The target is a CHAP domain-containing protein from Bacillales, and the sequence shown may be just one domain of it. The binding site is made mostly of loops, with small contributions from helices and a strand.

Target sequence: MACSISTLGEVIAAEIGTTESPAGSNKTKYGAWYGLDGNPWCDMFQAWCANQVGALDICGKYAYTPSHANFFQNKGAWYTNPQKGDYAFFHNDTRICHIGWVEKVIDNDTVQTIEGNTGNDSDADGGQVQRRKRSISGTRSLYIAGFGRPAYVSG

The starting design, a helical minibinder of 64 residues: ERKYSADMILFIISVAKDDEEALKKLKKLLPGMSKKGIKELIRKVRNNEFKSMDEIIKFVEKNQ

The binder meets the site mainly through its first helix, which lies against the target's Y34, L36, N39, P40 and the loop from Y62 to Y64. All structures and outcomes here are computed predictions, with nothing measured in a lab. Each mutant is compared with the parent, meaning the best design so far, and every change is made in the binder.

## Positions 11 and 14

In helix 1, F11 rests against the target's L36, N39, P40, A63 and Y64, while S14 touches Y64. What does F11->L/S14->D do?

The calculation favors this mutant, and it becomes the parent. L11 keeps only the contacts with A63 and Y64, while D14 stays on Y64 and forms a salt bridge with the target's R95. The charge pair is a plausible source of the gain, though the leucine may also fit better.

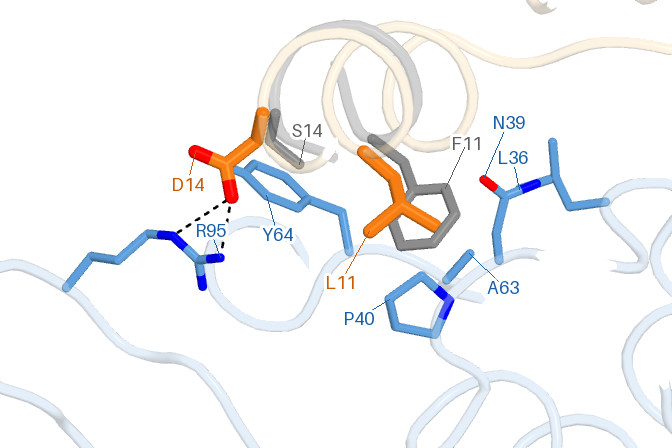
F11->L/S14->D near the target's L36, N39, P40, A63, Y64 and R95, with old side chains in gray, new ones in orange and target residues in blue. In every panel, a dashed line is a polar contact in that particular model; a bond that most other predictions lack is treated as absent in the text.

## Positions 11 and 53

L11 sits on the target's A63 and Y64, and M53, in helix 4, touches S67. How does L11->D/M53->H fare?

It is strongly disfavored, so the parent stays. No reliable bound arrangement emerges. Putting a carboxylate on a nonpolar patch is probably costly, although the histidine may share the blame.

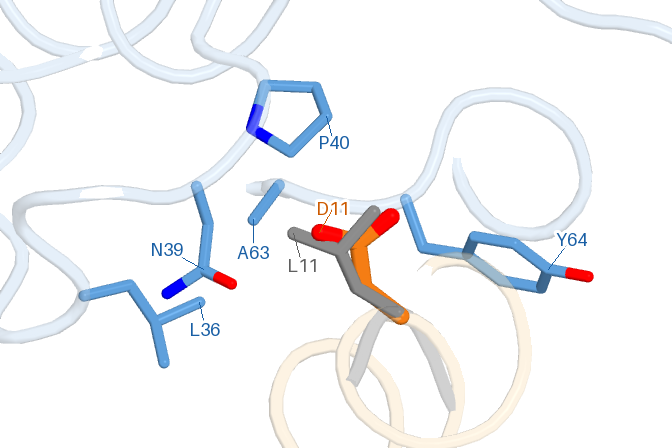
L11->D laid onto the earlier design's pose, with the target's L36, N39, P40, A63 and Y64.

## Position 15

V15, a helical turn beyond L11, touches only the target's P40. What happens with V15->Y?

This change is predicted to stabilize the complex and is carried forward. Y15 reaches both P40 and Y64. Nearby, L11 gains contact with N39, and D14 forms a hydrogen bond to Y64. The broad ring likely covers surface that valine is too short to reach.

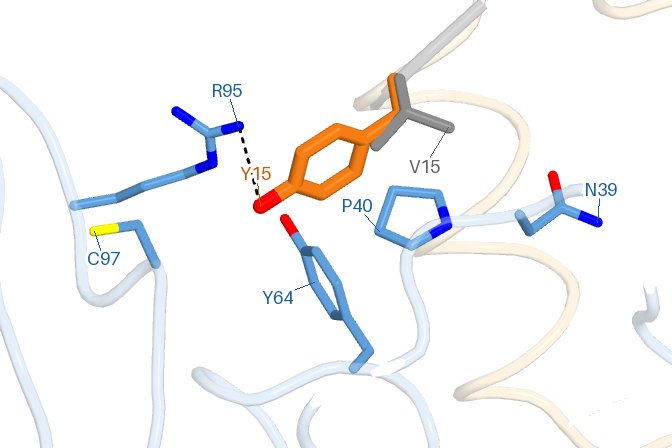
V15->Y with the target's N39, P40, Y64, R95 and C97.

## Positions 11 and 12

L11 now contacts the target's N39, A63 and Y64, and its neighbor I12 leans on L36. Where does L11->Y/I12->T lead?

The calculation disfavors it heavily, and it is dropped. Y11 adds L36 and P40, including a hydrogen bond to the P40 backbone. However, T12 only grazes L36, and the binder's K25 loses its hydrogen bond to N39. Those losses may outweigh the tyrosine's added reach.

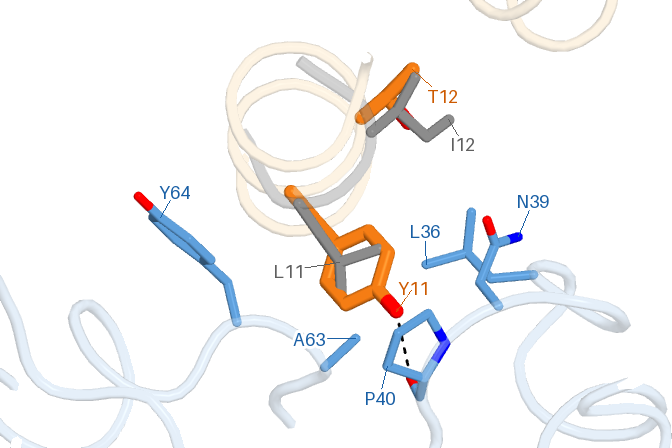
L11->Y/I12->T with the target's L36, N39, P40, A63 and Y64.

## Positions 7 and 29

D7, in helix 1, touches the target's Y62 and hydrogen-bonds to Y34 and the backbone of A63 and Y64. L29, in helix 2, just brushes G35 and L36. What is the effect of D7->V/L29->P?

A large destabilization is predicted, with no dependable pose, and the parent stands. Valine has no side-chain atoms for hydrogen bonding and proline tends to break helices, so either could be responsible.

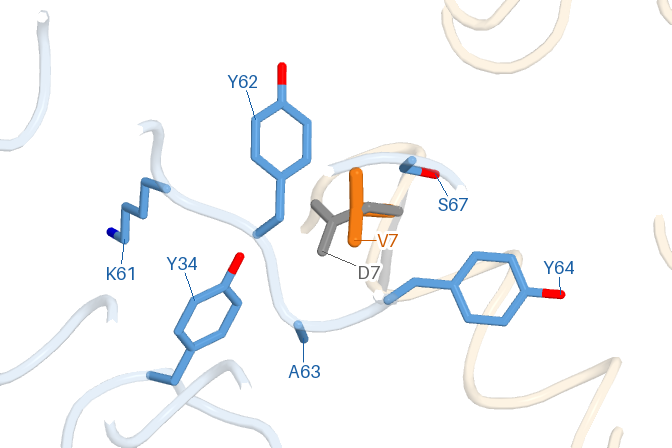
D7->V laid onto the earlier design's pose, with the target's Y34, Y62, A63 and Y64.

## Positions 8 and 14

In helix 1, M8 lies across the target's Y34, G35 and L36, while D14 bonds to Y64 and pairs with R95. How does the complex respond to M8->R/D14->G?

This mutant is strongly disfavored and set aside. R8 touches only L36, and G14 replaces the salt bridge with a hydrogen bond from its backbone to R95. The binder's D7 also loses its bonds to the backbone of A63 and Y64. Lost packing, lost charge and a more flexible helix could all contribute.

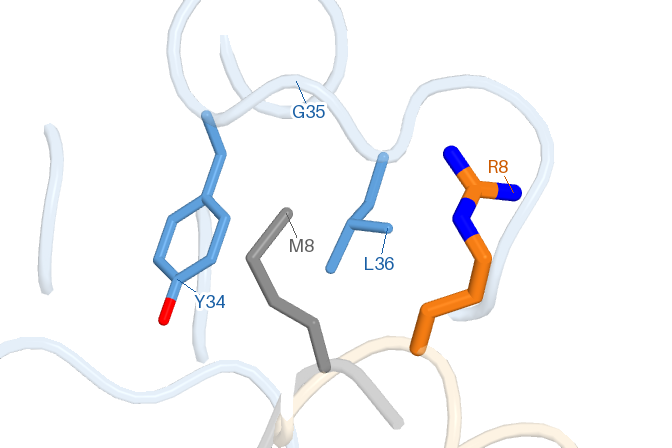
M8->R with the target's Y34, G35 and L36.

## Positions 11 and 15

L11 meets the target's N39, A63 and Y64, and Y15 covers P40 and Y64. What comes of L11->I/Y15->L?

The pair is predicted to destabilize the complex severely and is not kept. The binder has no trustworthy placement. Both new residues are hydrophobic, so shape seems to matter: isoleucine branches close to the backbone, and leucine lacks the flat ring of tyrosine.

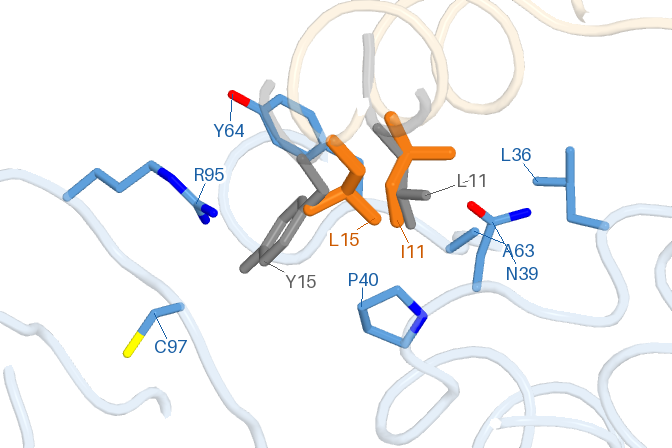
L11->I/Y15->L with the target's N39, P40, A63 and Y64.

## Positions 7 and 15

D7 bonds to the target's Y34 and the backbone of A63 and Y64, while Y15 rests on P40 and Y64. Does D7->E/Y15->F help or hurt?

The calculation disfavors it by a wide margin, leaving the parent in place. E7 keeps the hydrogen bonds, and F15 leaves P40 to lie against Y64, R95 and C97. Elsewhere, the binder's M8, I12 and M53 lose touch with Y34, L36 and S67, respectively. The longer glutamate may hold its bonds only by shifting the helix, but the missing tyrosine hydroxyl could matter too.

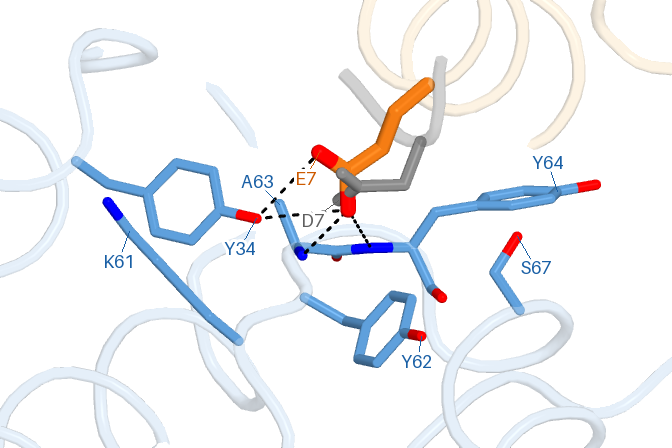
D7->E with the target's Y34, Y62, A63 and Y64.

## Position 7

D7 tucks against the target's Y62, bonded to Y34 and the neighboring loop backbone. What does D7->K do on its own?

It is sharply disfavored and discarded. The prediction settles on no convincing pose. Backbone NH groups need a hydrogen-bond acceptor, and a long, positive lysine offers none, which probably explains the loss.

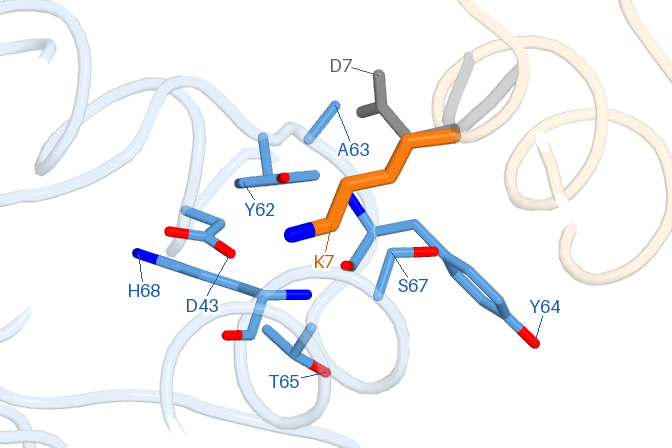
D7->K laid onto the earlier design's pose, with the target's D43, Y62, A63, Y64, T65, S67 and H68.

## Positions 11 and 15 again

L11 and Y15 both press on the target's Y64, with L11 also on N39 and A63, and Y15 on P40. How does L11->M/Y15->G compare?

The predicted complex is much less stable, and the parent is retained. M11 contacts L36, P40, A63 and Y64, but G15 hardly reaches P40. The binder's D14 loses its hydrogen bond to Y64 and its packing against R95. Removing the ring likely uncovers this end of the site and loosens its neighbor, though methionine's part is unresolved.

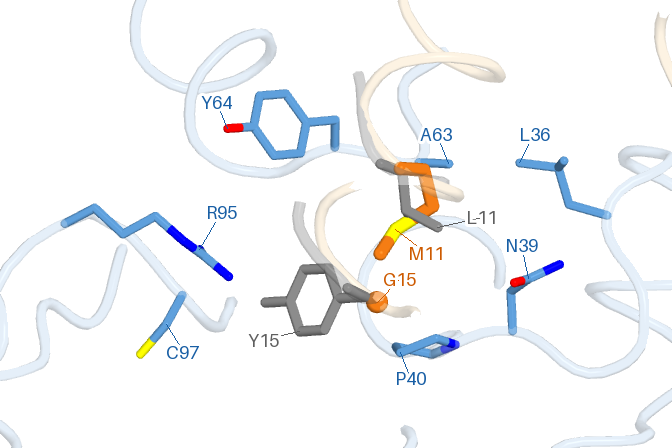
L11->M/Y15->G with the target's L36, P40, A63, Y64 and R95.

## Positions 11 and 14 again

L11 lies on the target's N39, A63 and Y64, and D14 links Y64 with R95. What follows from L11->Y/D14->Y?

The calculation strongly disfavors this mutant, which goes no further. Y11 again spreads onto L36 and bonds to the P40 backbone, while Y14 touches only Y64. The lost salt bridge is a likely cost. Still, both mutants carrying Y11 fare poorly, so that residue may itself be a poor fit.

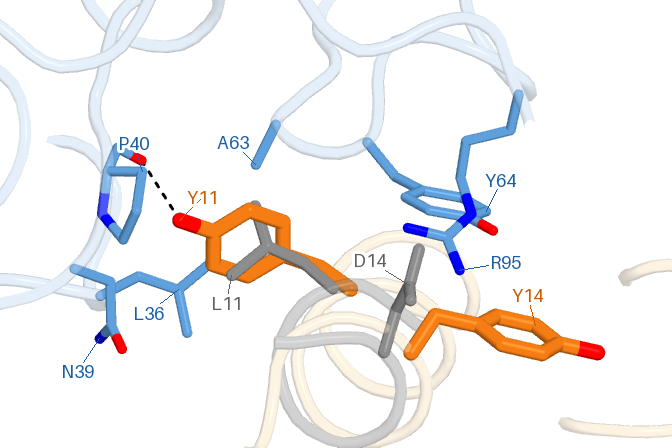
L11->Y/D14->Y with the target's L36, N39, P40, A63, Y64 and R95.

## Position 11

L11 occupies the patch formed by the target's N39, A63 and Y64. What happens when L11->R is the only change?

A steep loss of stability is predicted, so leucine stays. No credible pose is found. Arginine's bulky, charged tip probably cannot shed its water and settle on this largely nonpolar surface.

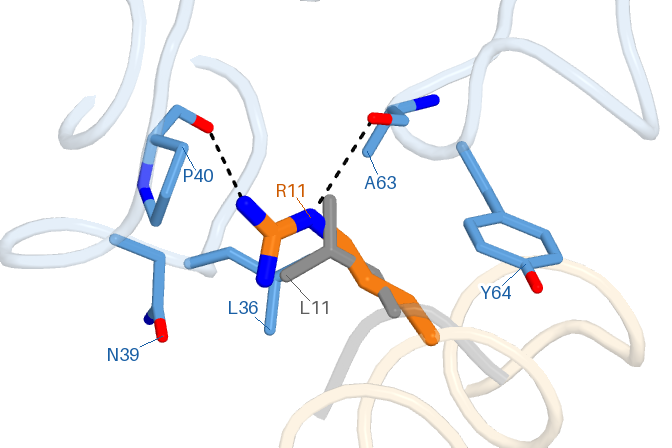
L11->R laid onto the parent's site, with the target's L36, N39, P40, A63 and Y64.

## Position 11 again

The same leucine is still in place against the target's N39, A63 and Y64. What about L11->E?

This change is heavily disfavored and is not adopted. E11 touches L36, A63 and Y64 but finds no hydrogen bond or salt bridge. The binder's Y15 gains a bond to the C97 backbone, while M53 leaves S67. With both charge signs disfavored as single changes, position 11 appears to need an uncharged side chain.

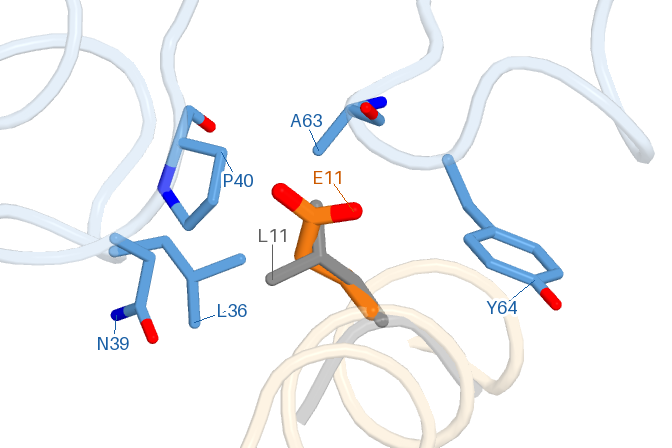
L11->E with the target's L36, N39, P40, A63 and Y64.

## Positions 7 and 15 again

D7 bonds to the target's Y34 and the backbone of A63 and Y64, and Y15 sits on P40 and Y64 two turns along the helix. What does the calculation make of D7->L/Y15->G?

It predicts a major destabilization, without a reliable pose, and the parent is unchanged. Leucine resembles aspartate in shape but cannot make its hydrogen bonds, and glycine removes the ring. Both ends of the contact stripe probably weaken together.

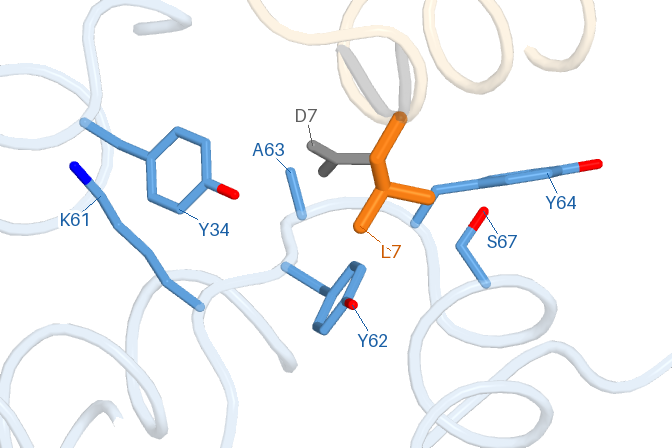
D7->L laid onto the earlier design's pose, with the target's Y34, Y62, A63 and Y64.

## Positions 7 and 53

D7 touches the target's Y62 and bonds to Y34 and the loop backbone, while M53 rests on S67. How does D7->N/M53->E turn out?

The calculation favors it, making it the new parent. N7 preserves aspartate's hydrogen bonds and also packs against Y64, and E53 forms a hydrogen bond to S67. Asparagine has the same reach as aspartate and may be easier to bury without a charge. Because the changes come together, neither can take sole credit.

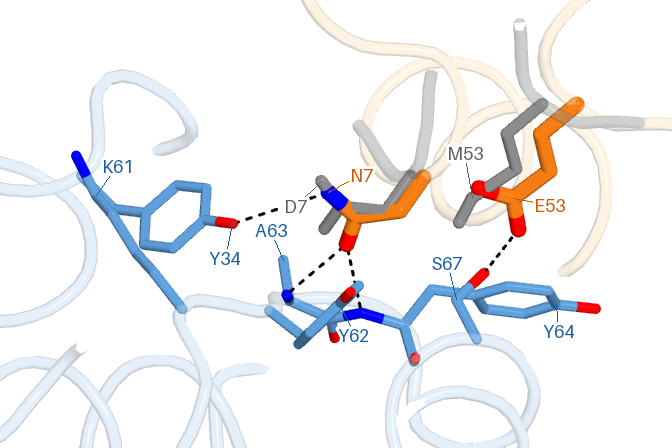
D7->N/M53->E with the target's Y34, Y62, A63, Y64 and S67.

## Position 53

E53 hydrogen-bonds to the target's S67. What is the effect of shortening it with E53->D?

The calculation is essentially indifferent, and the parent keeps E53. D53 makes no consistent contact with the target. The bond to S67 therefore seems to add little, perhaps because water can replace it at the edge of the site.

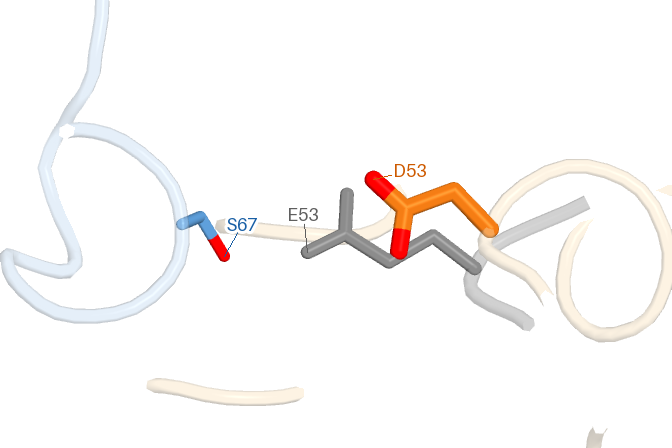
E53->D with the target's S67.

## Positions 25 and 53

K25, in helix 2, packs against the target's N39 and hydrogen-bonds to it and to the G38 backbone. E53 bonds to S67. What does K25->R/E53->R bring?

The mutant is strongly disfavored, and the parent remains. There is no dependable pose to inspect. Arginine may be too broad for lysine's place by the loop, or reversing the charge at 53 may be costly, and this mutant cannot separate the two.

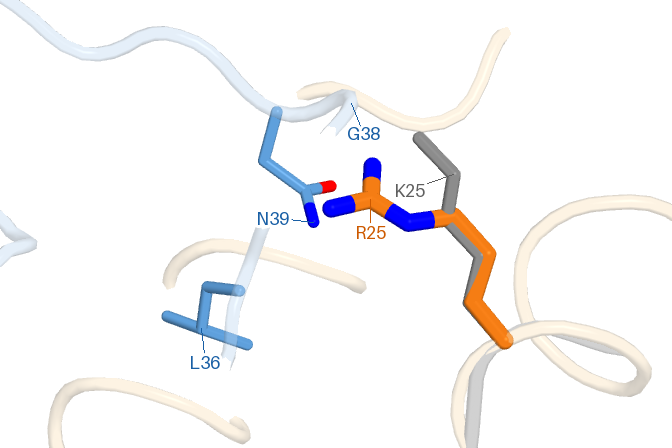
K25->R laid onto the earlier design's pose, with the target's L36, G38 and N39.

## Positions 10 and 15

L10, in helix 1, touches the target's Y64. Y15 lies on P40 and Y64, and in this parent it also bonds to the C97 backbone. How does L10->Q/Y15->Q fare?

These changes are predicted to destabilize the complex greatly and are left behind. Q10 still touches Y64, but Q15 keeps only P40, and the binder's D14 loses its hydrogen bond to Y64. Flexible, polar glutamines probably enclose the Y64 ring less well than the residues they replace.

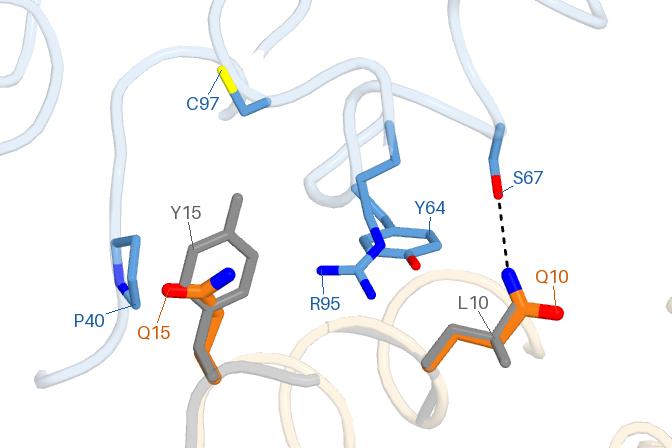
L10->Q/Y15->Q with the target's P40, Y64, R95 and C97.

## What the target wants

The best design overall carries D7->N/F11->L/S14->D/V15->Y/M53->E. The calculation favors it strongly over the start and predicts its interface with confidence.

Final sequence: ERKYSANMILLIIDYAKDDEEALKKLKKLLPGMSKKGIKELIRKVRNNEFKSEDEIIKFVEKNQ

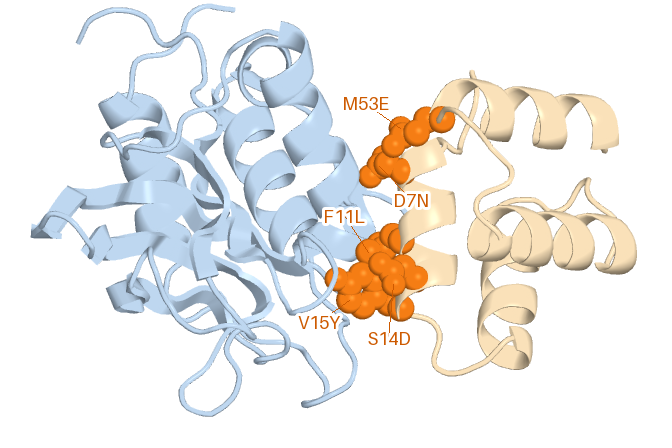
The whole final complex, with the target in pale blue, the binder in pale orange and the side chains that differ from the start as orange spheres.

The predictions favor a helix whose positions 7, 10, 11, 14 and 15 gather around the target's Y64. Position 7 is best served by a short hydrogen-bond acceptor, asparagine or aspartate, facing Y34 and the backbone of A63 and Y64. Leucine is preferred at 11, on A63 and Y64. Aspartate at 14 pairs with R95, and tyrosine at 15 spans P40 and Y64 and reaches the C97 backbone.

Around this core, the favored designs keep hydrophobic residues at 8, 10 and 12 against Y34, L36 and Y64, and lysine at 25 beside G38 and N39, although none of these is changed alone. Position 53 accepts either acidic residue about equally.

The clearest things to avoid are a charge at 11 and lysine at 7. With less certainty, since the changes come in pairs, the predictions also disfavor nonpolar or longer side chains at 7, giving up the acid at 14, replacing the tyrosine at 15, and putting glycine or proline into the helices.